The binder covered a broad, largely helical surface of a rubrerythrin diiron-binding domain-containing protein from an unclassified Chlamydiota bacterium. Leucine, methionine and aromatic side chains made up much of this surface, with charged residues among them.

Target sequence: MISKEDAKNYLKKMLQIEIGMYNGYKDLDLKVKDPEFKTIFQKLMKDETEHAELVRKLMDLLDKSVK

Starting binder, an 84-residue minibinder: SSEEEKELLKEMLVKLVRVIRSFEDERPKIPELLAKLPDDVEDFDFEAFASNFFGGGGDGDDFADFFDPEVFEDVIDYFFEEVL

Backbone model:
């Protein structure tokens, strides 16, 4: 059975991935001119924002746990 | 905690499974998408982007654990055992 710190570290890694992917899609959106690609990258940015919000909430729940 | 908080946690854990599945579904599509980009994105730093997703070309073992289903199941089990 993993520790609280192990679970928190897993979520931190996931958050780092989500933030990195968001930043990559943002950079692509700034550089691409084709509106079809801009729509794709903007949707991917929204998806990553939603994923990051979920991960932050789960990390907050871990911080509140007694173990 | 209350039954409402437990139900919210269960819903959040289902969404976390969807996040992992989203990564697995989208990972093979990203190189194909990048190959279709117009010429005007030549300055995009593919290595910096990959490092955000795969650990910088040299540190990828942490992200391999991320996609290991046993590691993910251990995290889910932790929430069920300690929060639920």
């Amino acid at each position: 059975m993993i520790s609280k710190e192990d679970a928190k570290n897993y979520l931190k890694k996931m958050l780092q991935i989500e933030i990195g992917m968001y930043n990559g899609y943002k950079d692509l959106d700034l550089k691409v001119k084709d509106p079809e690609f801009k729509t794709i990258f903007q949707k991917l940015m929204k998806d990553e924002t939603e994923h990051a919000e979920l991960v932050r909430k789960l990390m907050d729940l871990l911080d509140k746990s007694v173990k | 905690s209350s039954e409402e908080e437990k139900e919210l946690l269960k819903e959040m854990l289902v969404k976390l499974v969807r996040v992992i599945r989203s990564f697995e579904d989208e990972r093979p599509k990203i190189p194909e998408l990048l190959a279709k980009l117009p010429d005007d994105v030549e300055d995009f730093d593919f290595e910096a982007f990959a490092s955000n997703f795969f650990g910088g070309g040299g540190d990828g073992d942490d992200f391999a654990d991320f996609f290991d289903p046993e590691v993910f199941e251990d995290v889910i089990d932790y929430f069920f055992e300690e929060v639920l």

The binder's long first helix ran from target Leu58 and Leu61, past Met14 and Met21, to Phe37 and Phe41. Its second helix lay against target Gly24 and Tyr25, the following loop crossed target Lys13 and Ile17, and its third helix met target Ile2, Tyr10 and Leu62.

The structures were predicted by computer, and everything said here about binding follows from them, with nothing measured. Each variant was made by mutating the parent, the best binder up to that point, and its mutations were kept only if it became the new parent.

## Leu16 to Pro

Changing Leu16 to Pro made predicted affinity fall sharply. The leucine had reached from the first helix to target Met14 and Leu58, and the variant could not be placed reliably on the target. Proline both shortens the side chain and disrupts helical hydrogen bonding, so either effect could have been responsible.

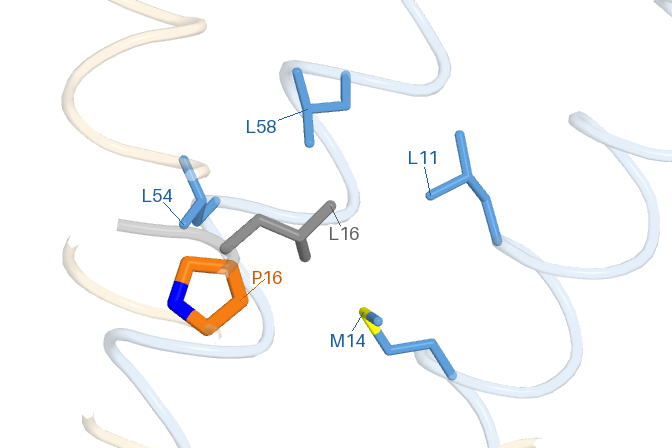
Leu16 to Pro, with the old side chain in gray, the new one in orange, and target Leu11, Met14, Leu54 and Leu58 in blue. These views use one predicted model apiece and draw its polar contacts as dashes; the description keeps to bonds found in a majority of the models.

## Met12 to Ala

With Met12 changed to Ala, predicted binding was weaker. This first-helix methionine had rested among target Leu54, Lys57, Leu58 and Leu61. No dependable complex emerged for the variant, but a methyl group was probably too short to cover that leucine-rich patch.

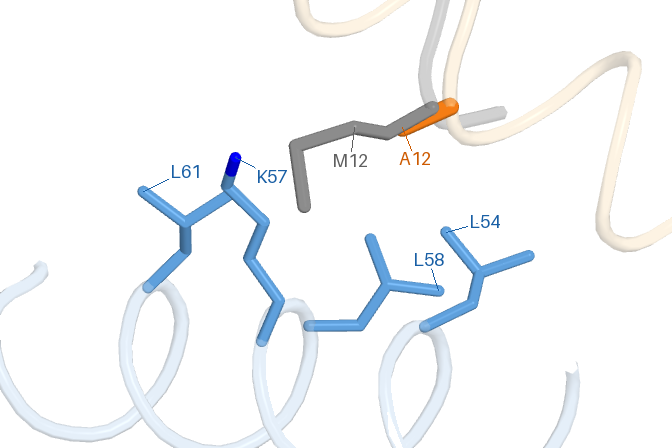
Met12 to Ala beside target Leu54, Lys57, Leu58 and Leu61.

## Leu16 to Gln, Phe44 to Met, Asn52 to His

The variant combining Leu16 to Gln, Phe44 to Met and Asn52 to His scored far below the parent. Its position on the target was uncertain. In the parent, loop residue Phe44 had lain against target Asp27 and Leu28, and Asn52 of the second helix against target Gly20. A polar glutamine facing target Met14 and Leu58 was a plausible cause, though the other mutations may have contributed.

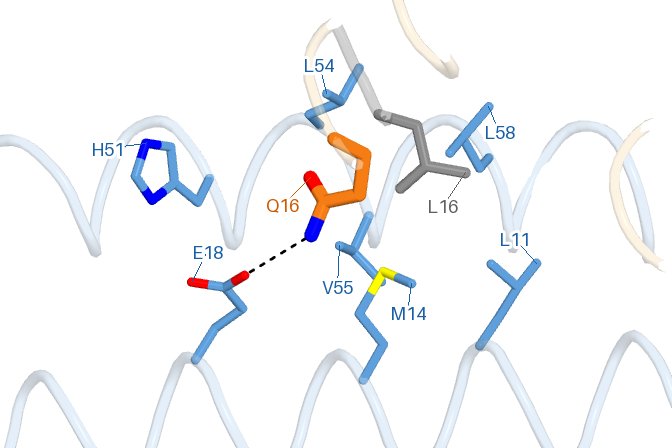
Leu16 to Gln among target residues including Leu11, Met14, Leu54 and Leu58.

## Leu9 to Phe

Mutating Leu9 to Phe was predicted to diminish binding. Early in the first helix, the leucine had only grazed target Leu58 and Leu61. The ring may have been too bulky there, but without a trustworthy model of the complex the cause stayed unclear.

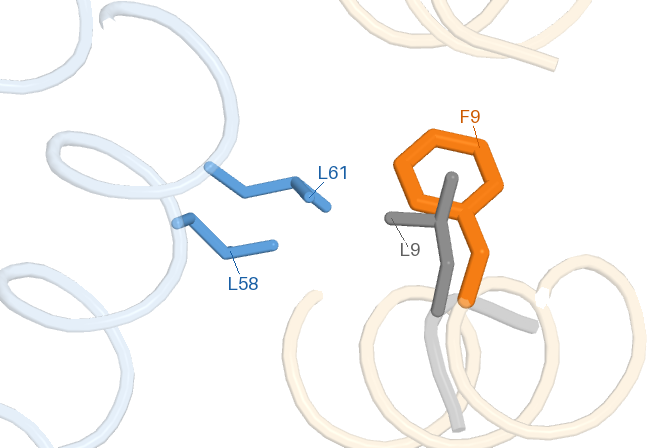
Leu9 to Phe near target Leu58 and Leu61.

## Phe66 to Val

Changing Phe66 to Val made predicted affinity rise, and this variant became the parent. The valine kept this loop position's backbone hydrogen bond to target Tyr10 and its packing against Tyr10, Met14 and Ile17, and also touched target Lys13. Elsewhere, binder Leu16 reached target Leu54 and binder Phe67 reached target Ile17. The smaller hydrophobic side chain may have let the surrounding binder settle closer.

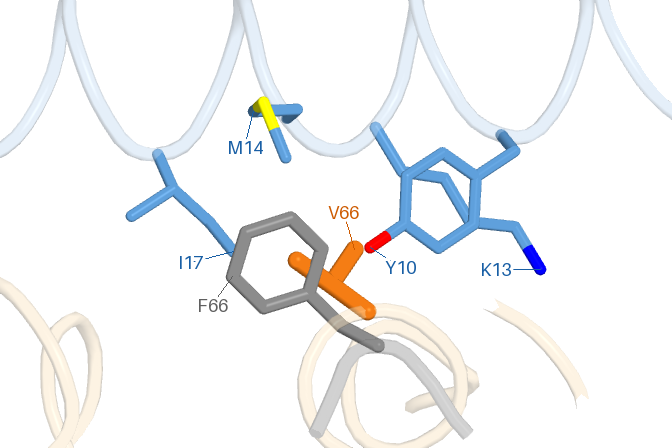
Phe66 to Val with target Tyr10, Lys13, Met14 and Ile17.

## Glu42 to Asp, Asp62 to Ser, Glu82 to Asp

Together, Glu42 to Asp, Asp62 to Ser and Glu82 to Asp gave weaker predicted binding. In the binder's loops, position 42 lost a faint contact with target Lys31, and position 62 still touched target Lys13 but lost its backbone hydrogen bond there. Asp82, in the third helix, gained a backbone hydrogen bond to target Lys67. Packing elsewhere was both gained and lost, leaving no single culprit.

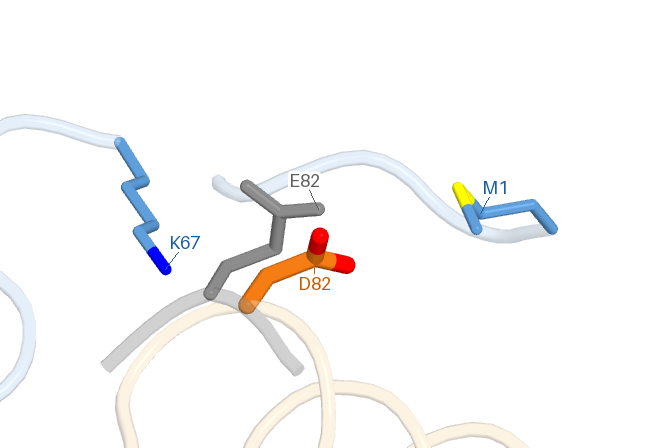
Glu82 to Asp near target Met1 and Lys67.

## Asp65 to Met

Mutating Asp65 to Met left predicted affinity about where it was. This loop residue traded a salt bridge with target Lys13 for packing against Tyr10 and Lys13, while binder Asp62 and Phe63 lost their holds on the same lysine. The gains and losses apparently balanced.

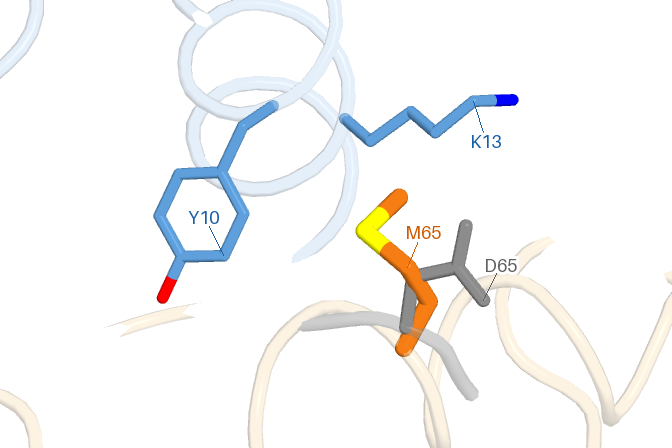
Asp65 to Met beside target Tyr10 and Lys13.

## Phe72 to Val, Asp74 to Ile

Pairing Phe72 to Val with Asp74 to Ile, both in the third helix, gave a variant that scored below the parent. Val72 scarcely reached target Tyr10, where the ring had packed, and Ile74 simply kept the aspartate's contact with target Ile2. Poorer coverage of the tyrosine was a reasonable explanation, although neither mutation was tested alone.

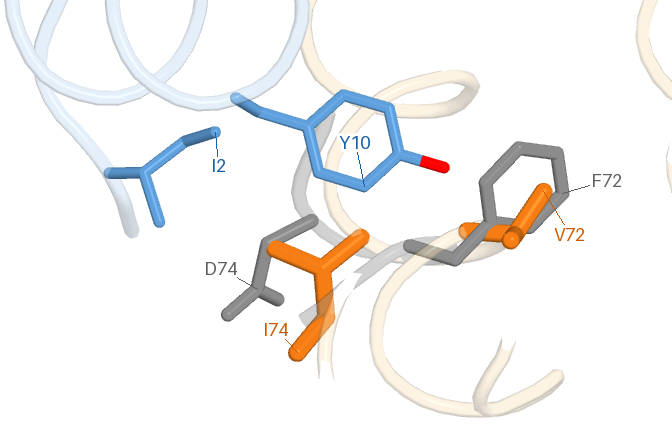
Phe72 to Val and Asp74 to Ile with target Ile2 and Tyr10.

## Gly55 to Thr

The Gly55 to Thr variant scored about level with the parent. Neither residue made lasting contact with the target, and the loop seemed to accommodate the added side chain.

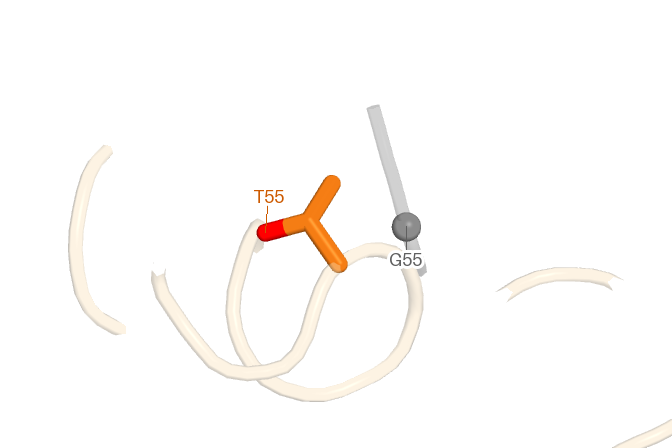
Gly55 to Thr, with no target residue close enough to be drawn.

## Pro38 to Phe, Phe79 to Trp

Combining Pro38 to Phe with Phe79 to Trp was predicted to diminish binding greatly. Loop residue Pro38 had touched target Phe37, while Phe79 in the third helix had fitted against target Leu11, Leu58 and Leu62. The variant had no convincing bound arrangement. Tryptophan might have crowded the leucines, or losing proline might have altered the loop.

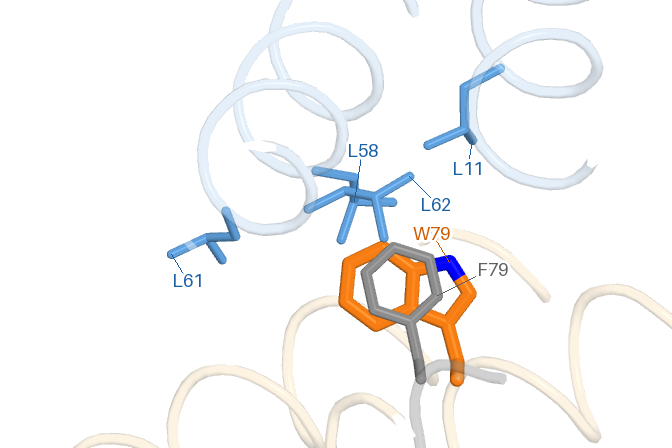
Phe79 to Trp with target Leu11, Leu58, Leu61 and Leu62.

## Asp62 to Asn, Phe63 to Met

After Asp62 to Asn and Phe63 to Met, predicted binding was essentially unchanged. Asn62 preserved the backbone hydrogen bond to target Lys13, and Met63 still lay against target Lys13 and Gln16, though no longer Ile17. The charge and the ring both appeared dispensable at these loop positions.

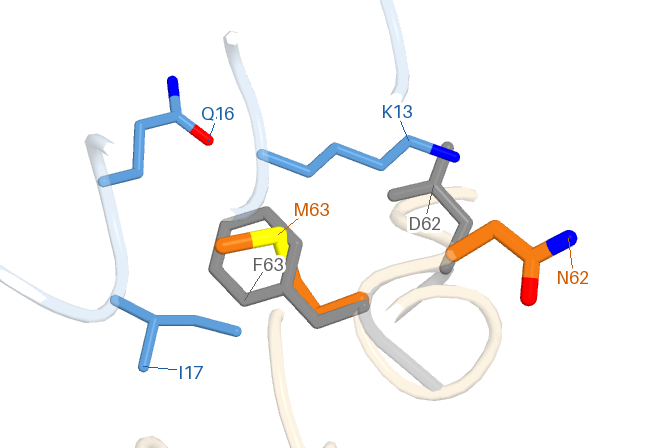
Asp62 to Asn and Phe63 to Met beside target Lys13, Gln16 and Ile17.

## Glu26 to Lys, Val41 to Ile, Phe72 to Leu

The set of Glu26 to Lys, Val41 to Ile and Phe72 to Leu was predicted to boost binding, and all three passed into the new parent. In the first helix, Glu26 had lacked a stable partner, whereas Lys26 lay along target Leu44 and formed salt bridges with target Asp47 and Glu48. Loop residue Ile41 kept target Val32 and added Lys31. Leu72 stayed packed against target Tyr10, as the shorter valine had not. Matching the acidic patch with a positive charge was the most evident gain, but its share could not be separated.

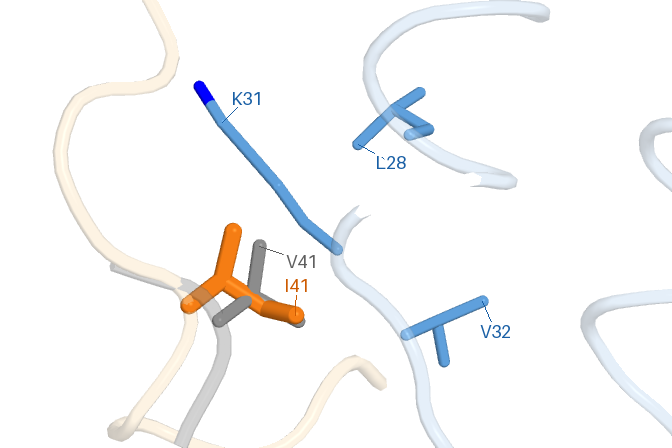
Val41 to Ile near target Leu28, Lys31 and Val32.

## Leu33 to Asn, Phe44 to Arg, Phe67 to Met

With Leu33 to Asn, Phe44 to Arg and Phe67 to Met, predicted affinity fell. All three positions disengaged: 33 from target Phe37, Ile40 and Phe41, 44 from target Gly24, Asp27 and Leu28, and 67 from target Ile17. Asparagine and arginine were presumably poor matches for these mostly nonpolar surfaces.

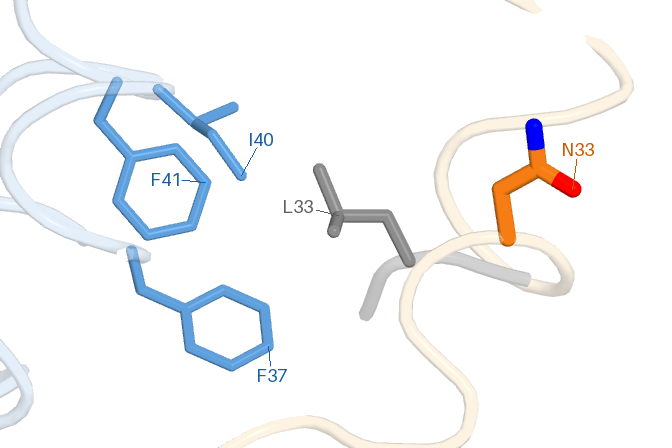
Leu33 to Asn with target Phe37, Ile40 and Phe41.

## Val19 to Ala, Glu42 to Pro, Phe63 to Tyr

Introducing Val19 to Ala, Glu42 to Pro and Phe63 to Tyr made little difference to predicted binding. Ala19 still touched target His51, Pro42 retained the backbone hydrogen bond to target Lys31, and Tyr63 covered target Lys13, Gln16 and Ile17 as before. Each replacement seemed able to do its predecessor's job.

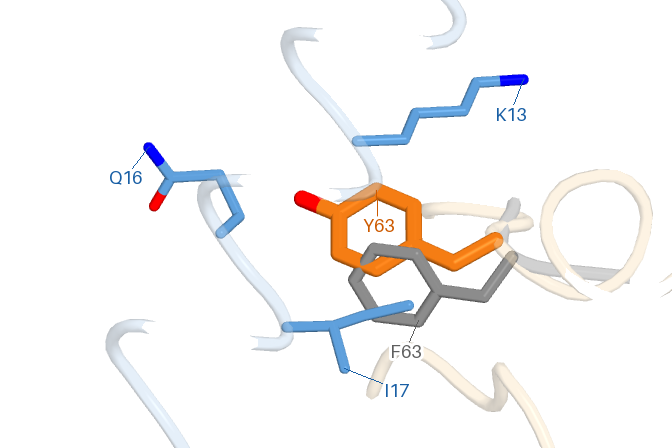
Phe63 to Tyr beside target Lys13, Gln16 and Ile17.

## Lys26 to Arg

When Lys26 was changed to Arg, predicted affinity held roughly steady, and the lysine stayed. Arginine made the same contact with target Leu44 and the same salt bridges to Asp47 and Glu48, suggesting that either long, positive side chain suited the site.

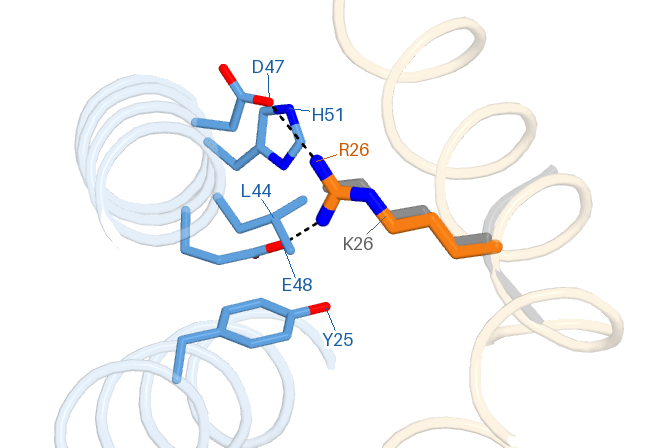
Lys26 to Arg with target Tyr25, Leu44, Asp47, Glu48 and His51.

## Ile20 to Met, Phe44 to Arg, Phe79 to Leu

For the combination of Ile20 to Met, Phe44 to Arg and Phe79 to Leu, predicted binding was much weaker. Met20 kept the first helix's contact with target Met14, but Arg44 again found no stable partner. Leu79 lost target Leu11 and Leu58 and only brushed Leu62. Removing the two rings probably accounted for much of the drop.

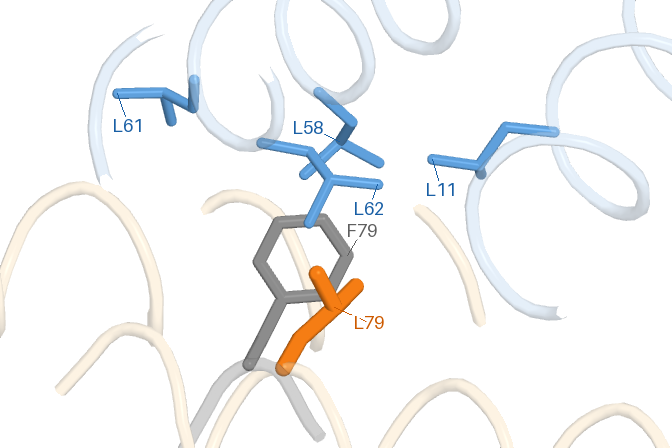
Phe79 to Leu with target Leu11, Leu58, Leu61 and Leu62.

## Leu33 to Gly

The Leu33 to Gly variant scored far below the parent. Packing against target Phe37, Ile40 and Phe41 vanished at this position, and binder Lys26 lost target Leu44 and its salt bridge to Asp47. This single mutation pointed to Leu33 as an anchor late in the first helix, although glycine may also have loosened the helix itself.

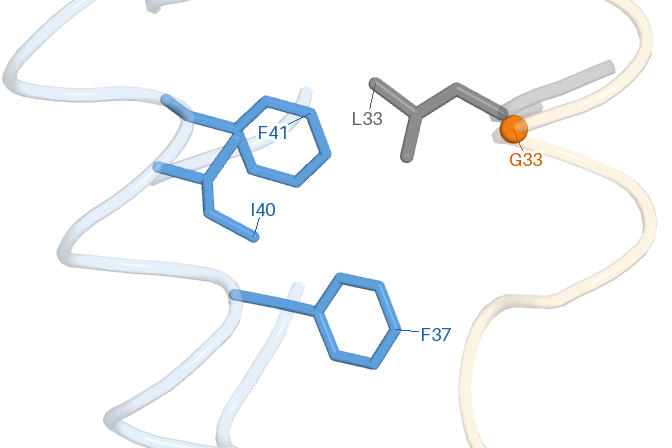
Leu33 to Gly with target Phe37, Ile40 and Phe41.

## Phe79 to Ala, Glu81 to Ile

After Phe79 to Ala and Glu81 to Ile, predicted affinity fell steeply. Ala79 retained only a glancing contact with target Leu62, and position 81 left target Met1 for a slight touch on Lys67. As with leucine at position 79, poor coverage of the target's leucine cluster was a likely cause, though again not an isolated one.

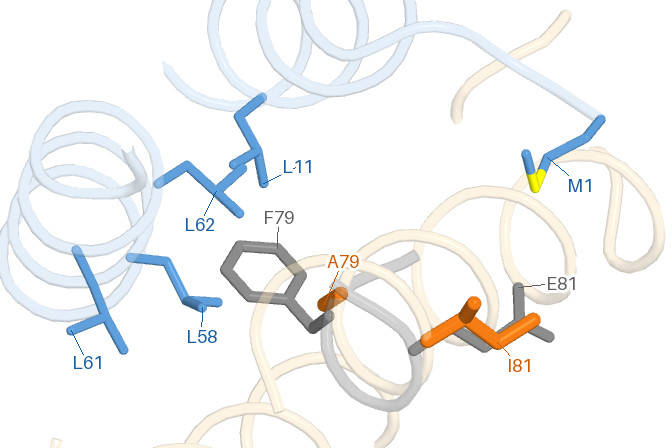
Phe79 to Ala and Glu81 to Ile with target Met1, Leu11, Leu58, Leu61 and Leu62.

## Phe23 to Ile, Val83 to Phe

With Phe23 to Ile and Val83 to Phe, predicted binding was stronger, and both were kept. In the first helix, position 23 shifted from target Ile17 and Glu18 to Met21. In the third, Val83 had only skimmed target Leu62 and Ser65, whereas Phe83 packed against Leu61 and Ser65. Binder Leu9 and Phe79 also gained contact with target Leu61, so fuller burial of that leucine may have helped, though either mutation could have driven the gain.

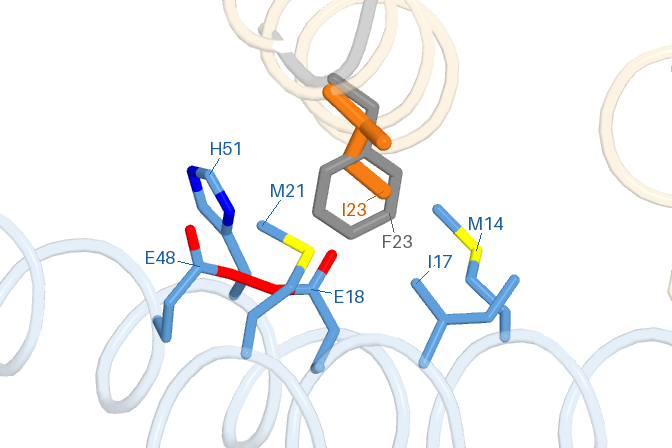
Phe23 to Ile among target residues including Ile17, Glu18 and Met21.

## The final design and the target's preferences

That last variant was the best overall and scored far above the starting binder, with a confidently modelled interface. It carried Phe23 to Ile, Glu26 to Lys, Val41 to Ile, Phe66 to Val, Phe72 to Leu and Val83 to Phe.

Final sequence: SSEEEKELLKEMLVKLVRVIRSIEDKRPKIPELLAKLPDDIEDFDFEAFASNFFGGGGDGDDFADVFDPEVLEDVIDYFFEEFL

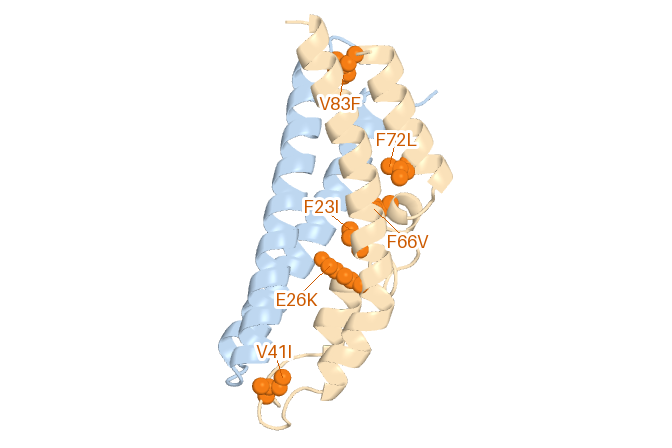
The final complex, with the target in pale blue, the binder in pale orange and the side chains that differ from the start as orange spheres.

The predictions favored substantial hydrophobic side chains along the binder's first helix: Met12 against target Leu54 and Leu58, Leu16 against target Met14 and Leu58, and Leu33 against target Phe37, Ile40 and Phe41. In the loop over target Tyr10, they preferred a compact valine to phenylalanine at position 66. On the less direct evidence of combined mutations, they also favored phenylalanine at binder positions 44, 79 and 83, isoleucine at 23 and 41, enough length at 72 to reach target Tyr10, and lysine or arginine at 26 opposite target Asp47 and Glu48.

Binder positions 19, 55, 63 and 65 accepted the replacements tried. The changes to avoid, by these predictions, were proline or glycine at the helical anchors, small or polar residues on the hydrophobic patches, and extra bulk at position 9 or, less certainly, 79.